Target, a bacterial toxin-antitoxin system protein: MQKDFDKWNNLKKIIHNNEKNIFFHEREIWVCSIGLNVGYEQDGKNDEFIRPVIILSKFNNNIFCGVPLTSKEKNFPFYFSFKFKDGISTAIVSQLKTFDKRRLVRKLGMIAEPDFIKLKNRIKEIVNL

Starting antibody Fv, heavy and light variable domains: VH: EVQLVESGGGLIQPGGSLRLSCVVSGFIIRNYDTSWIRQAPGKGLEWVSVITLMGQIFYADSVKGRFTISRDSSQNTLYLQMNSLRAEDTAVYYCARDNQGLDAWGQGTLVTVSS VL: DIQMTQSPSPLSASVGDRVTITCQASQDIRDELNWYQQKPGKAPKLLIHDASNLQAGVPSRFSGSGSGTDFTFTISSLQPEDIATYYCQQDFTNRKTFGGGTKVEIK

The site combines target strands, bearing Ile50, Pro52 and the Arg106–Met110 stretch, with loops around Asn46, Ser71 and Lys85–Asp86. Antibody residues are labelled heavy or light and numbered sequentially along each chain; unlabelled residues are the target's. All structures, and every verdict on whether an edit helps, harms or preserves binding, come from computation rather than measurement.

## Step 1: heavy 58

With heavy p.Phe58Arg, predicted binding is greatly reduced from the starting design, which is the current lead. The CDR-H2 phenylalanine lies against Asp86 and Gly87, whereas the arginine variant has no reliable placement. A flat ring may suit this surface better than a flexible cation, despite the nearby acid.

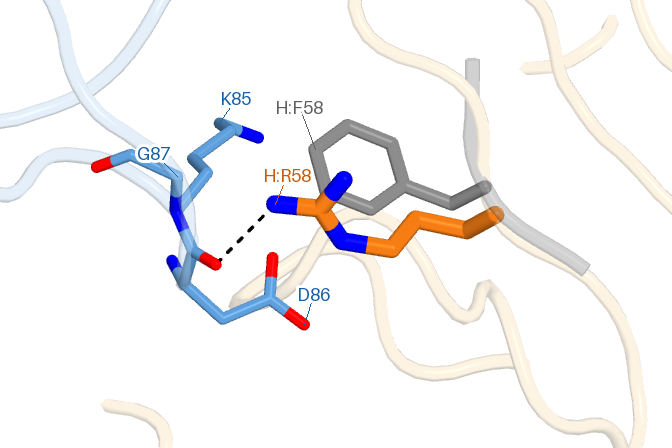
Heavy p.Phe58Arg beside Lys85, Asp86 and Gly87, with the old side chain gray, the new one orange and target residues blue. Each close-up shows one of several predicted models, with close polar atoms joined by dashes; a bond that most other predictions lack is treated as absent in the text.

## Step 2: heavy 31, light 95

Heavy p.Asn31Val / light p.Arg95Tyr ranks far worse than the current lead. Heavy Asn31 hydrogen-bonds to Asn46 and Glu48, and light Arg95 forms a salt bridge with Asp86. Valine lacks the amide and tyrosine the charge, so either loss could explain why the complex becomes uncertain.

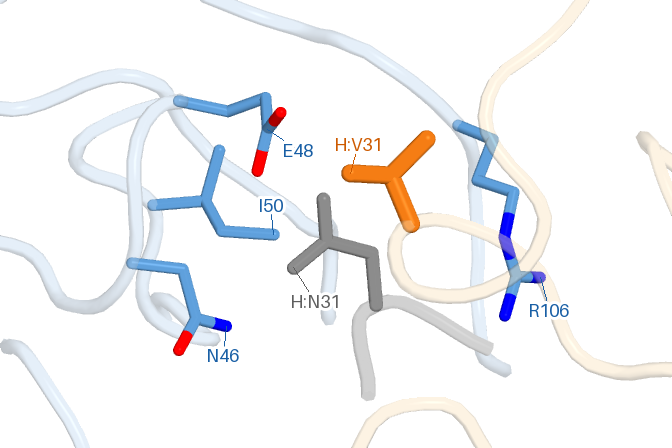
Heavy p.Asn31Val with Asn46, Glu48, Ile50 and Arg106.

## Step 3: heavy 99, light 95

Predicted affinity decreases sharply with heavy p.Asn99Tyr / light p.Arg95Asp, and no dependable pose emerges. Heavy Asn99 only grazes Arg106. The light edit puts an acid where Asp86 had a positive partner, plausibly causing repulsion, although the bulky tyrosine may contribute.

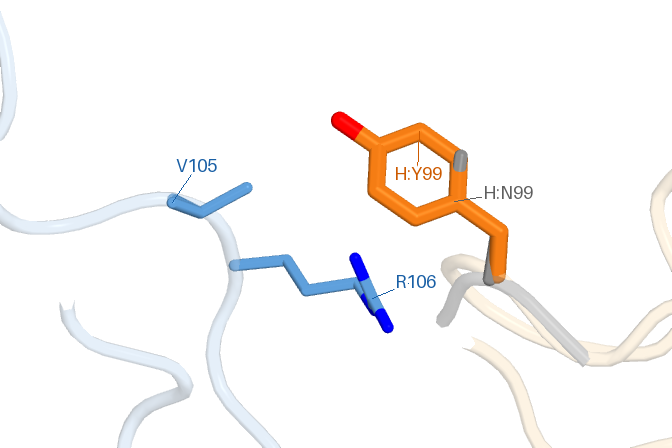
Heavy p.Asn99Tyr, overlaid on the earlier design's pose, near Val105 and Arg106.

## Step 4: light 92 and 95

Light p.Phe92Tyr / p.Arg95His is computed to be highly unfavorable, leaving the binding mode unresolved. Light Phe92 hardly reaches Lys85, while histidine, shorter than arginine and mostly neutral, is unlikely to preserve the Asp86 salt bridge. Every replacement of light Arg95 so far has had a companion edit, so its own importance remains an inference.

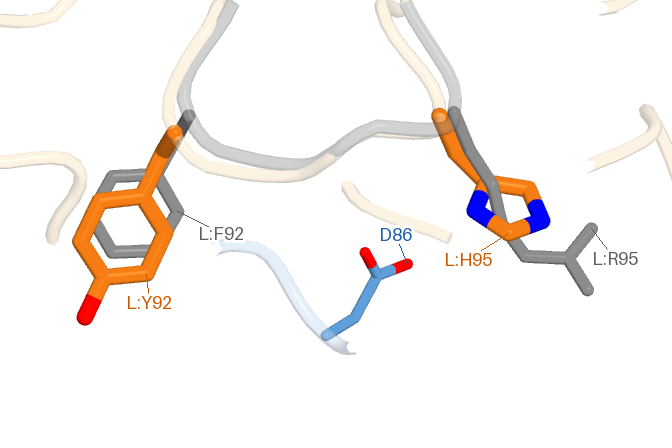
Light p.Phe92Tyr / p.Arg95His with Asp86.

## Step 5: heavy 32 and 58

The heavy p.Tyr32Leu / p.Phe58Val variant is expected to be a much weaker binder and cannot be placed with confidence. It removes the rings resting on Arg106 and on Asp86–Gly87, respectively. Smaller aliphatic groups may cover these surfaces poorly.

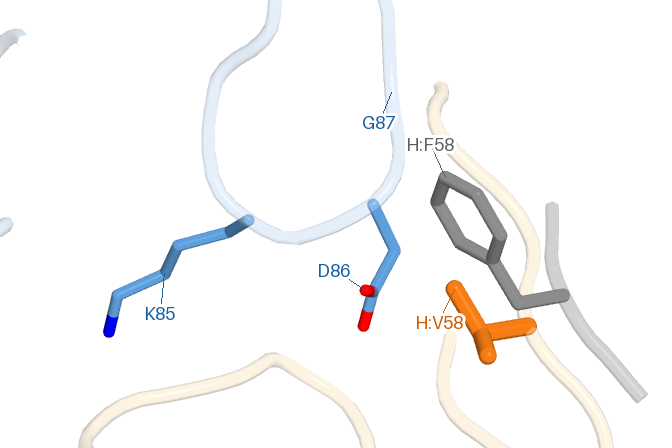
Heavy p.Phe58Val near Lys85, Asp86 and Gly87.

## Step 6: heavy 100, light 92

Heavy p.Gln100Leu / light p.Phe92Tyr ranks far below the current lead. Heavy Gln100 skims Arg106 and Lys107, and light Phe92 skims Lys85. Such marginal contacts do not explain the loss of a well-defined pose.

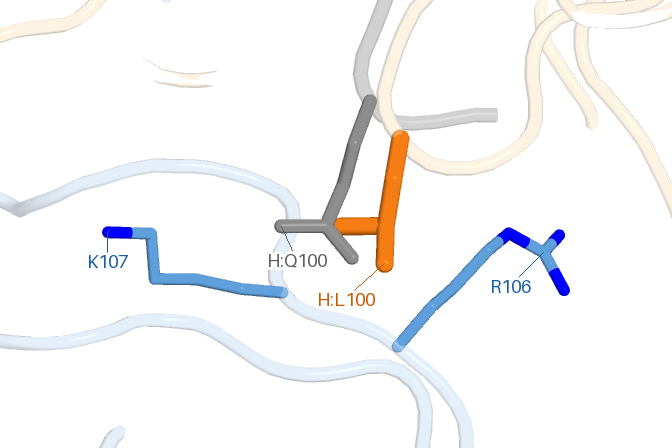
Heavy p.Gln100Leu beside Arg106 and Lys107.

## Step 7: heavy 53

Predicted binding is reduced by heavy p.Leu53Ile. Leucine packs against Leu108, whereas isoleucine meets Val31 and Pro52 instead. Both are hydrophobic, suggesting that shape matters here: branching closer to the backbone redirects the packing.

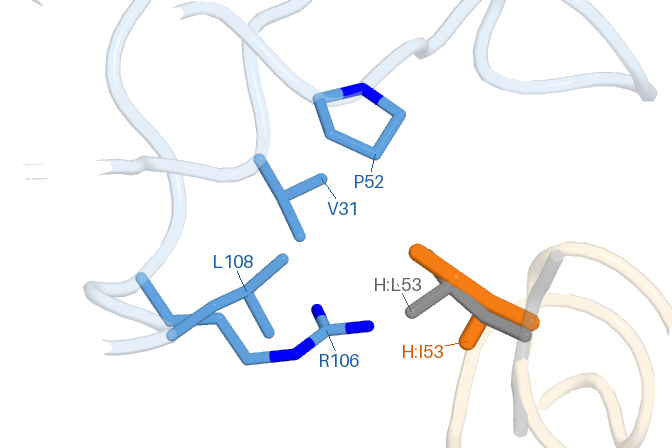
Heavy p.Leu53Ile among Val31, Pro52, Arg106 and Leu108.

## Step 8: light 30 and 91

For light p.Arg30Tyr / p.Asp91Ser, predicted affinity decreases. Tyrosine removes a positive charge near Arg27 but makes little contact there. Serine keeps the backbone hydrogen bond to Lys85 and loses the salt bridge, while light Lys96 no longer sits near that lysine. Relieving these like-charge pairings apparently does not offset what is lost.

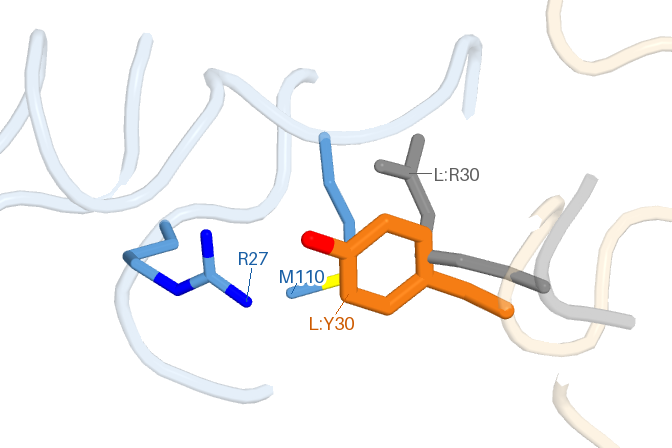
Light p.Arg30Tyr with Arg27 and Met110.

## Step 9: heavy 32 and 53

Heavy p.Tyr32His / p.Leu53Arg is computed to be strongly unfavorable and yields no trustworthy complex. The ring against Arg106 shrinks, and a charged residue replaces the hydrophobic partner of Leu108. Arginine seems ill suited to a greasy patch flanked by basic residues, but the edits are not separated.

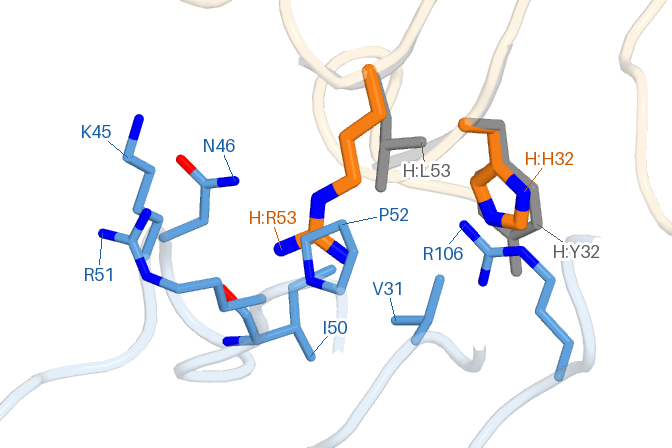
Heavy p.Tyr32His / p.Leu53Arg, overlaid on the earlier design's pose, with target residues including Val31, Ile50, Pro52 and Arg106.

## Step 10: heavy 30

Predicted binding is improved by heavy p.Arg30Ser, which becomes the current lead. The CDR-H1 arginine only brushes Asn46, whereas serine hydrogen-bonds to it. A short polar side chain probably matches the distance to this loop better.

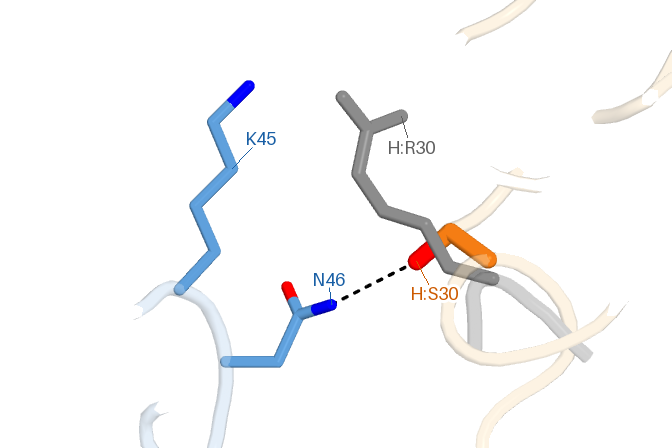
Heavy p.Arg30Ser beside Lys45 and Asn46.

## Step 11: light 92

Light p.Phe92Met ranks far worse than the new lead. Both side chains make only glancing contact with Lys85, although heavy Ile28 loses its packing on Asp47 elsewhere. Local contacts do not account for so large a drop; the ring may help shape CDR-L3.

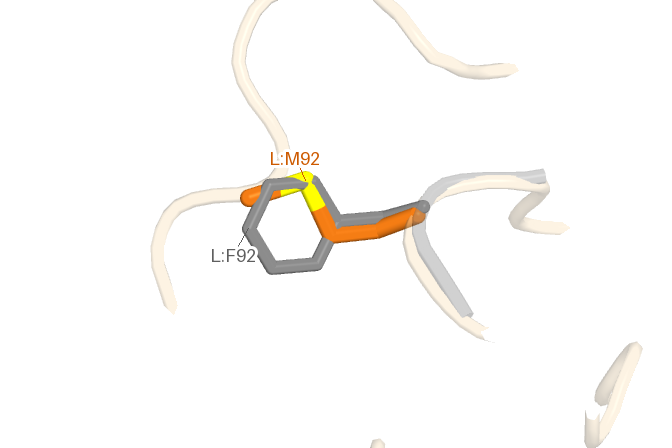
Light p.Phe92Met, with no target residue close enough to be drawn.

## Step 12: heavy 100, light 55

A much weaker binder is expected from heavy p.Gln100Gly / light p.Gln55Lys, whose pose is uncertain. In the current lead, heavy Gln100 rests on Arg106, while light Gln55 has no persistent target contact. Glycine removes that packing and may loosen CDR-H3, though the added lysine could also matter.

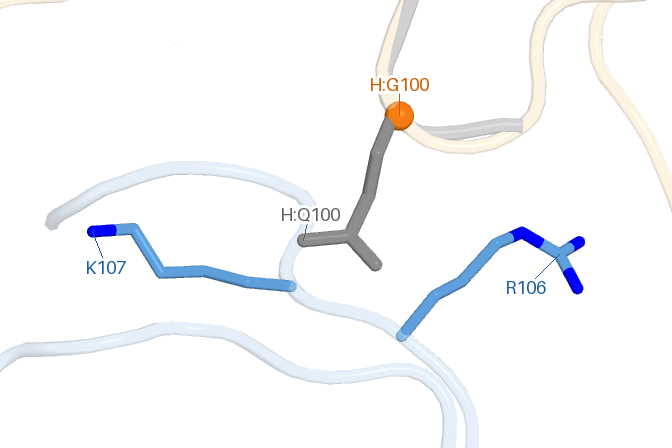
Heavy p.Gln100Gly, overlaid on the earlier design's pose, near Arg106 and Lys107.

## Step 13: heavy 99 and 100

With heavy p.Asn99Trp / p.Gln100Glu, predicted affinity decreases steeply. Both original residues face Arg106, heavy Asn99 only loosely. Glutamate could in principle pair with that arginine, but no convincing pose appears, perhaps because tryptophan crowds the loop.

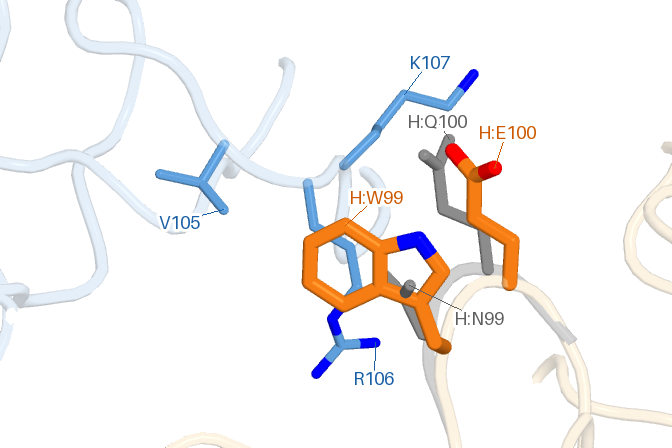
Heavy p.Asn99Trp / p.Gln100Glu with Val105, Arg106 and Lys107.

## Step 14: heavy 100, light 92

Heavy p.Gln100Leu / light p.Phe92Glu ranks far worse, again without a reliable placement. The glutamine against Arg106 becomes nonpolar, and the ring near Lys85 becomes an acid. Light Phe92 is a suspect, since replacing it alone is already costly in step 11.

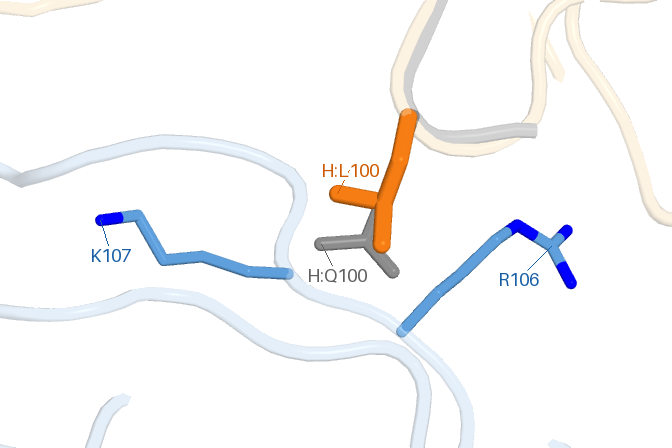
Heavy p.Gln100Leu, overlaid on the earlier design's pose, beside Arg106 and Lys107.

## Step 15: light 50 and 91

Light p.Asp50Tyr / p.Asp91Leu is computed to be favorable and is carried forward. Light Asp50 has no stable target contact, but tyrosine packs against Lys107, plausibly along its aliphatic stem. Leucine gives up the Lys85 salt bridge while keeping the backbone hydrogen bond, so that bridge is not indispensable.

Heavy Gln100 gains a hydrogen bond to the Lys107 backbone, while the heavy Ile28–Asp47 and heavy Ser30–Asn46 contacts lapse. Neither edit can be credited alone.

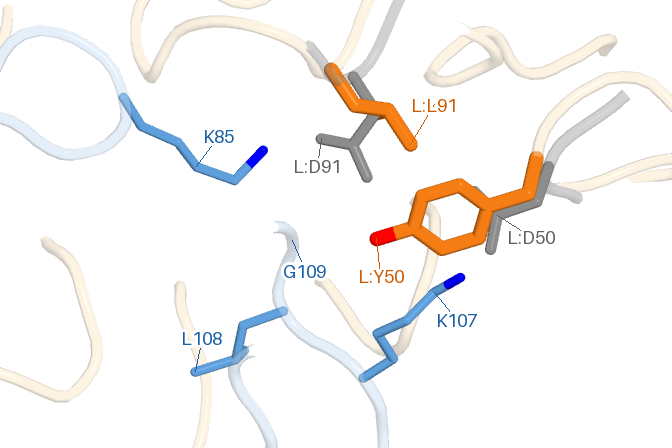
Light p.Asp50Tyr / p.Asp91Leu with Lys85, Lys107, Leu108 and Gly109.

## Step 16: heavy 28, light 93

Predicted affinity increases with heavy p.Ile28Val / light p.Thr93His, and both edits are kept. Valine packs on Asn46 and Asp47, where isoleucine reached only Asn46. Histidine extends threonine's contact with Asp86 to include Lys85.

Heavy Ser30 regains its bond to Asn46, and heavy Asn31 packs on that residue and switches a hydrogen bond from Glu48 to Asp47. Heavy Gln100 loses its bond to Lys107. A closer fit at either target loop could explain the gain.

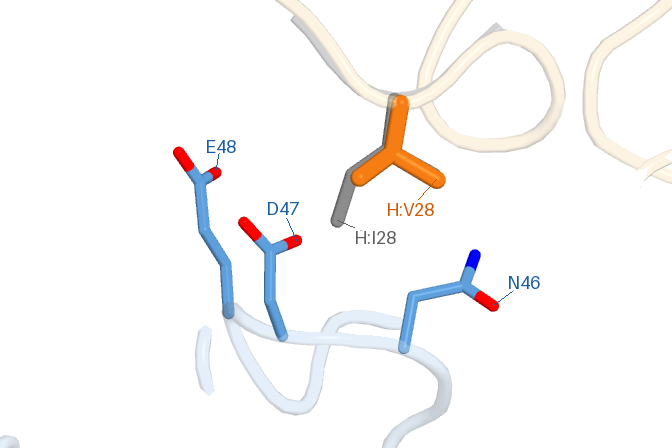
Heavy p.Ile28Val beside Asn46, Asp47 and Glu48.

## Resulting design and target preferences

The best design carries heavy p.Ile28Val / p.Arg30Ser and light p.Asp50Tyr / p.Asp91Leu / p.Thr93His. It ranks far better than the start and has a confidently modelled interface.

Final sequence: VH: EVQLVESGGGLIQPGGSLRLSCVVSGFVISNYDTSWIRQAPGKGLEWVSVITLMGQIFYADSVKGRFTISRDSSQNTLYLQMNSLRAEDTAVYYCARDNQGLDAWGQGTLVTVSS VL: DIQMTQSPSPLSASVGDRVTITCQASQDIRDELNWYQQKPGKAPKLLIHYASNLQAGVPSRFSGSGSGTDFTFTISSLQPEDIATYYCQQLFHNRKTFGGGTKVEIK

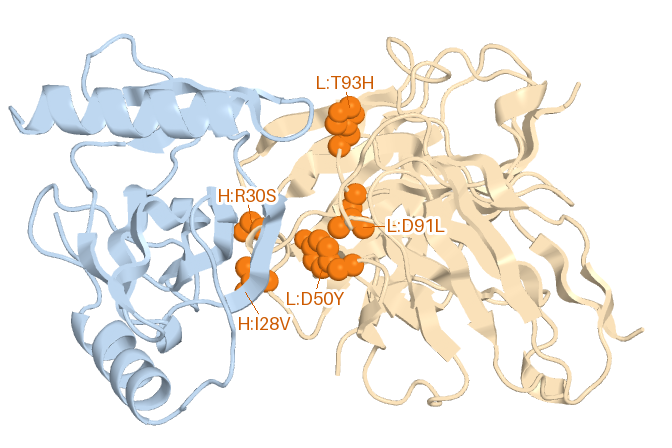
The whole final complex, with the target pale blue, the binder pale orange and side chains that differ from the start as orange spheres.

At Asn46–Asp47, the predictions favor compact side chains: heavy Val28 for packing, and heavy Ser30 and Asn31 for hydrogen bonds. Along Arg106–Lys107, they favor neutral polar or aromatic partners, namely heavy Tyr32, heavy Gln100 and light Tyr50.

The Lys85–Gly87 loop takes packing from heavy Phe58 and light His93, a salt bridge from light Glu32, and hydrogen bonds from light Leu91, Asn94 and Arg95. Light Arg95 ends up meeting Asp86 through its backbone and packing rather than a salt bridge. Heavy Met54 on Pro52, Thr70 and Ser71, and heavy Gln56 on the Ile88 backbone, also contribute contacts but remain untested.

The predictions argue against arginine at heavy 58, isoleucine at heavy 53 and methionine at light 92, even though the original ring there scarcely reaches the target. Replacing heavy Asn31, Tyr32, Asn99 or Gln100, or light Arg95, also looks risky, on the evidence of paired edits only. Overall, they favor close fit and well-placed hydrogen bonds over added charge.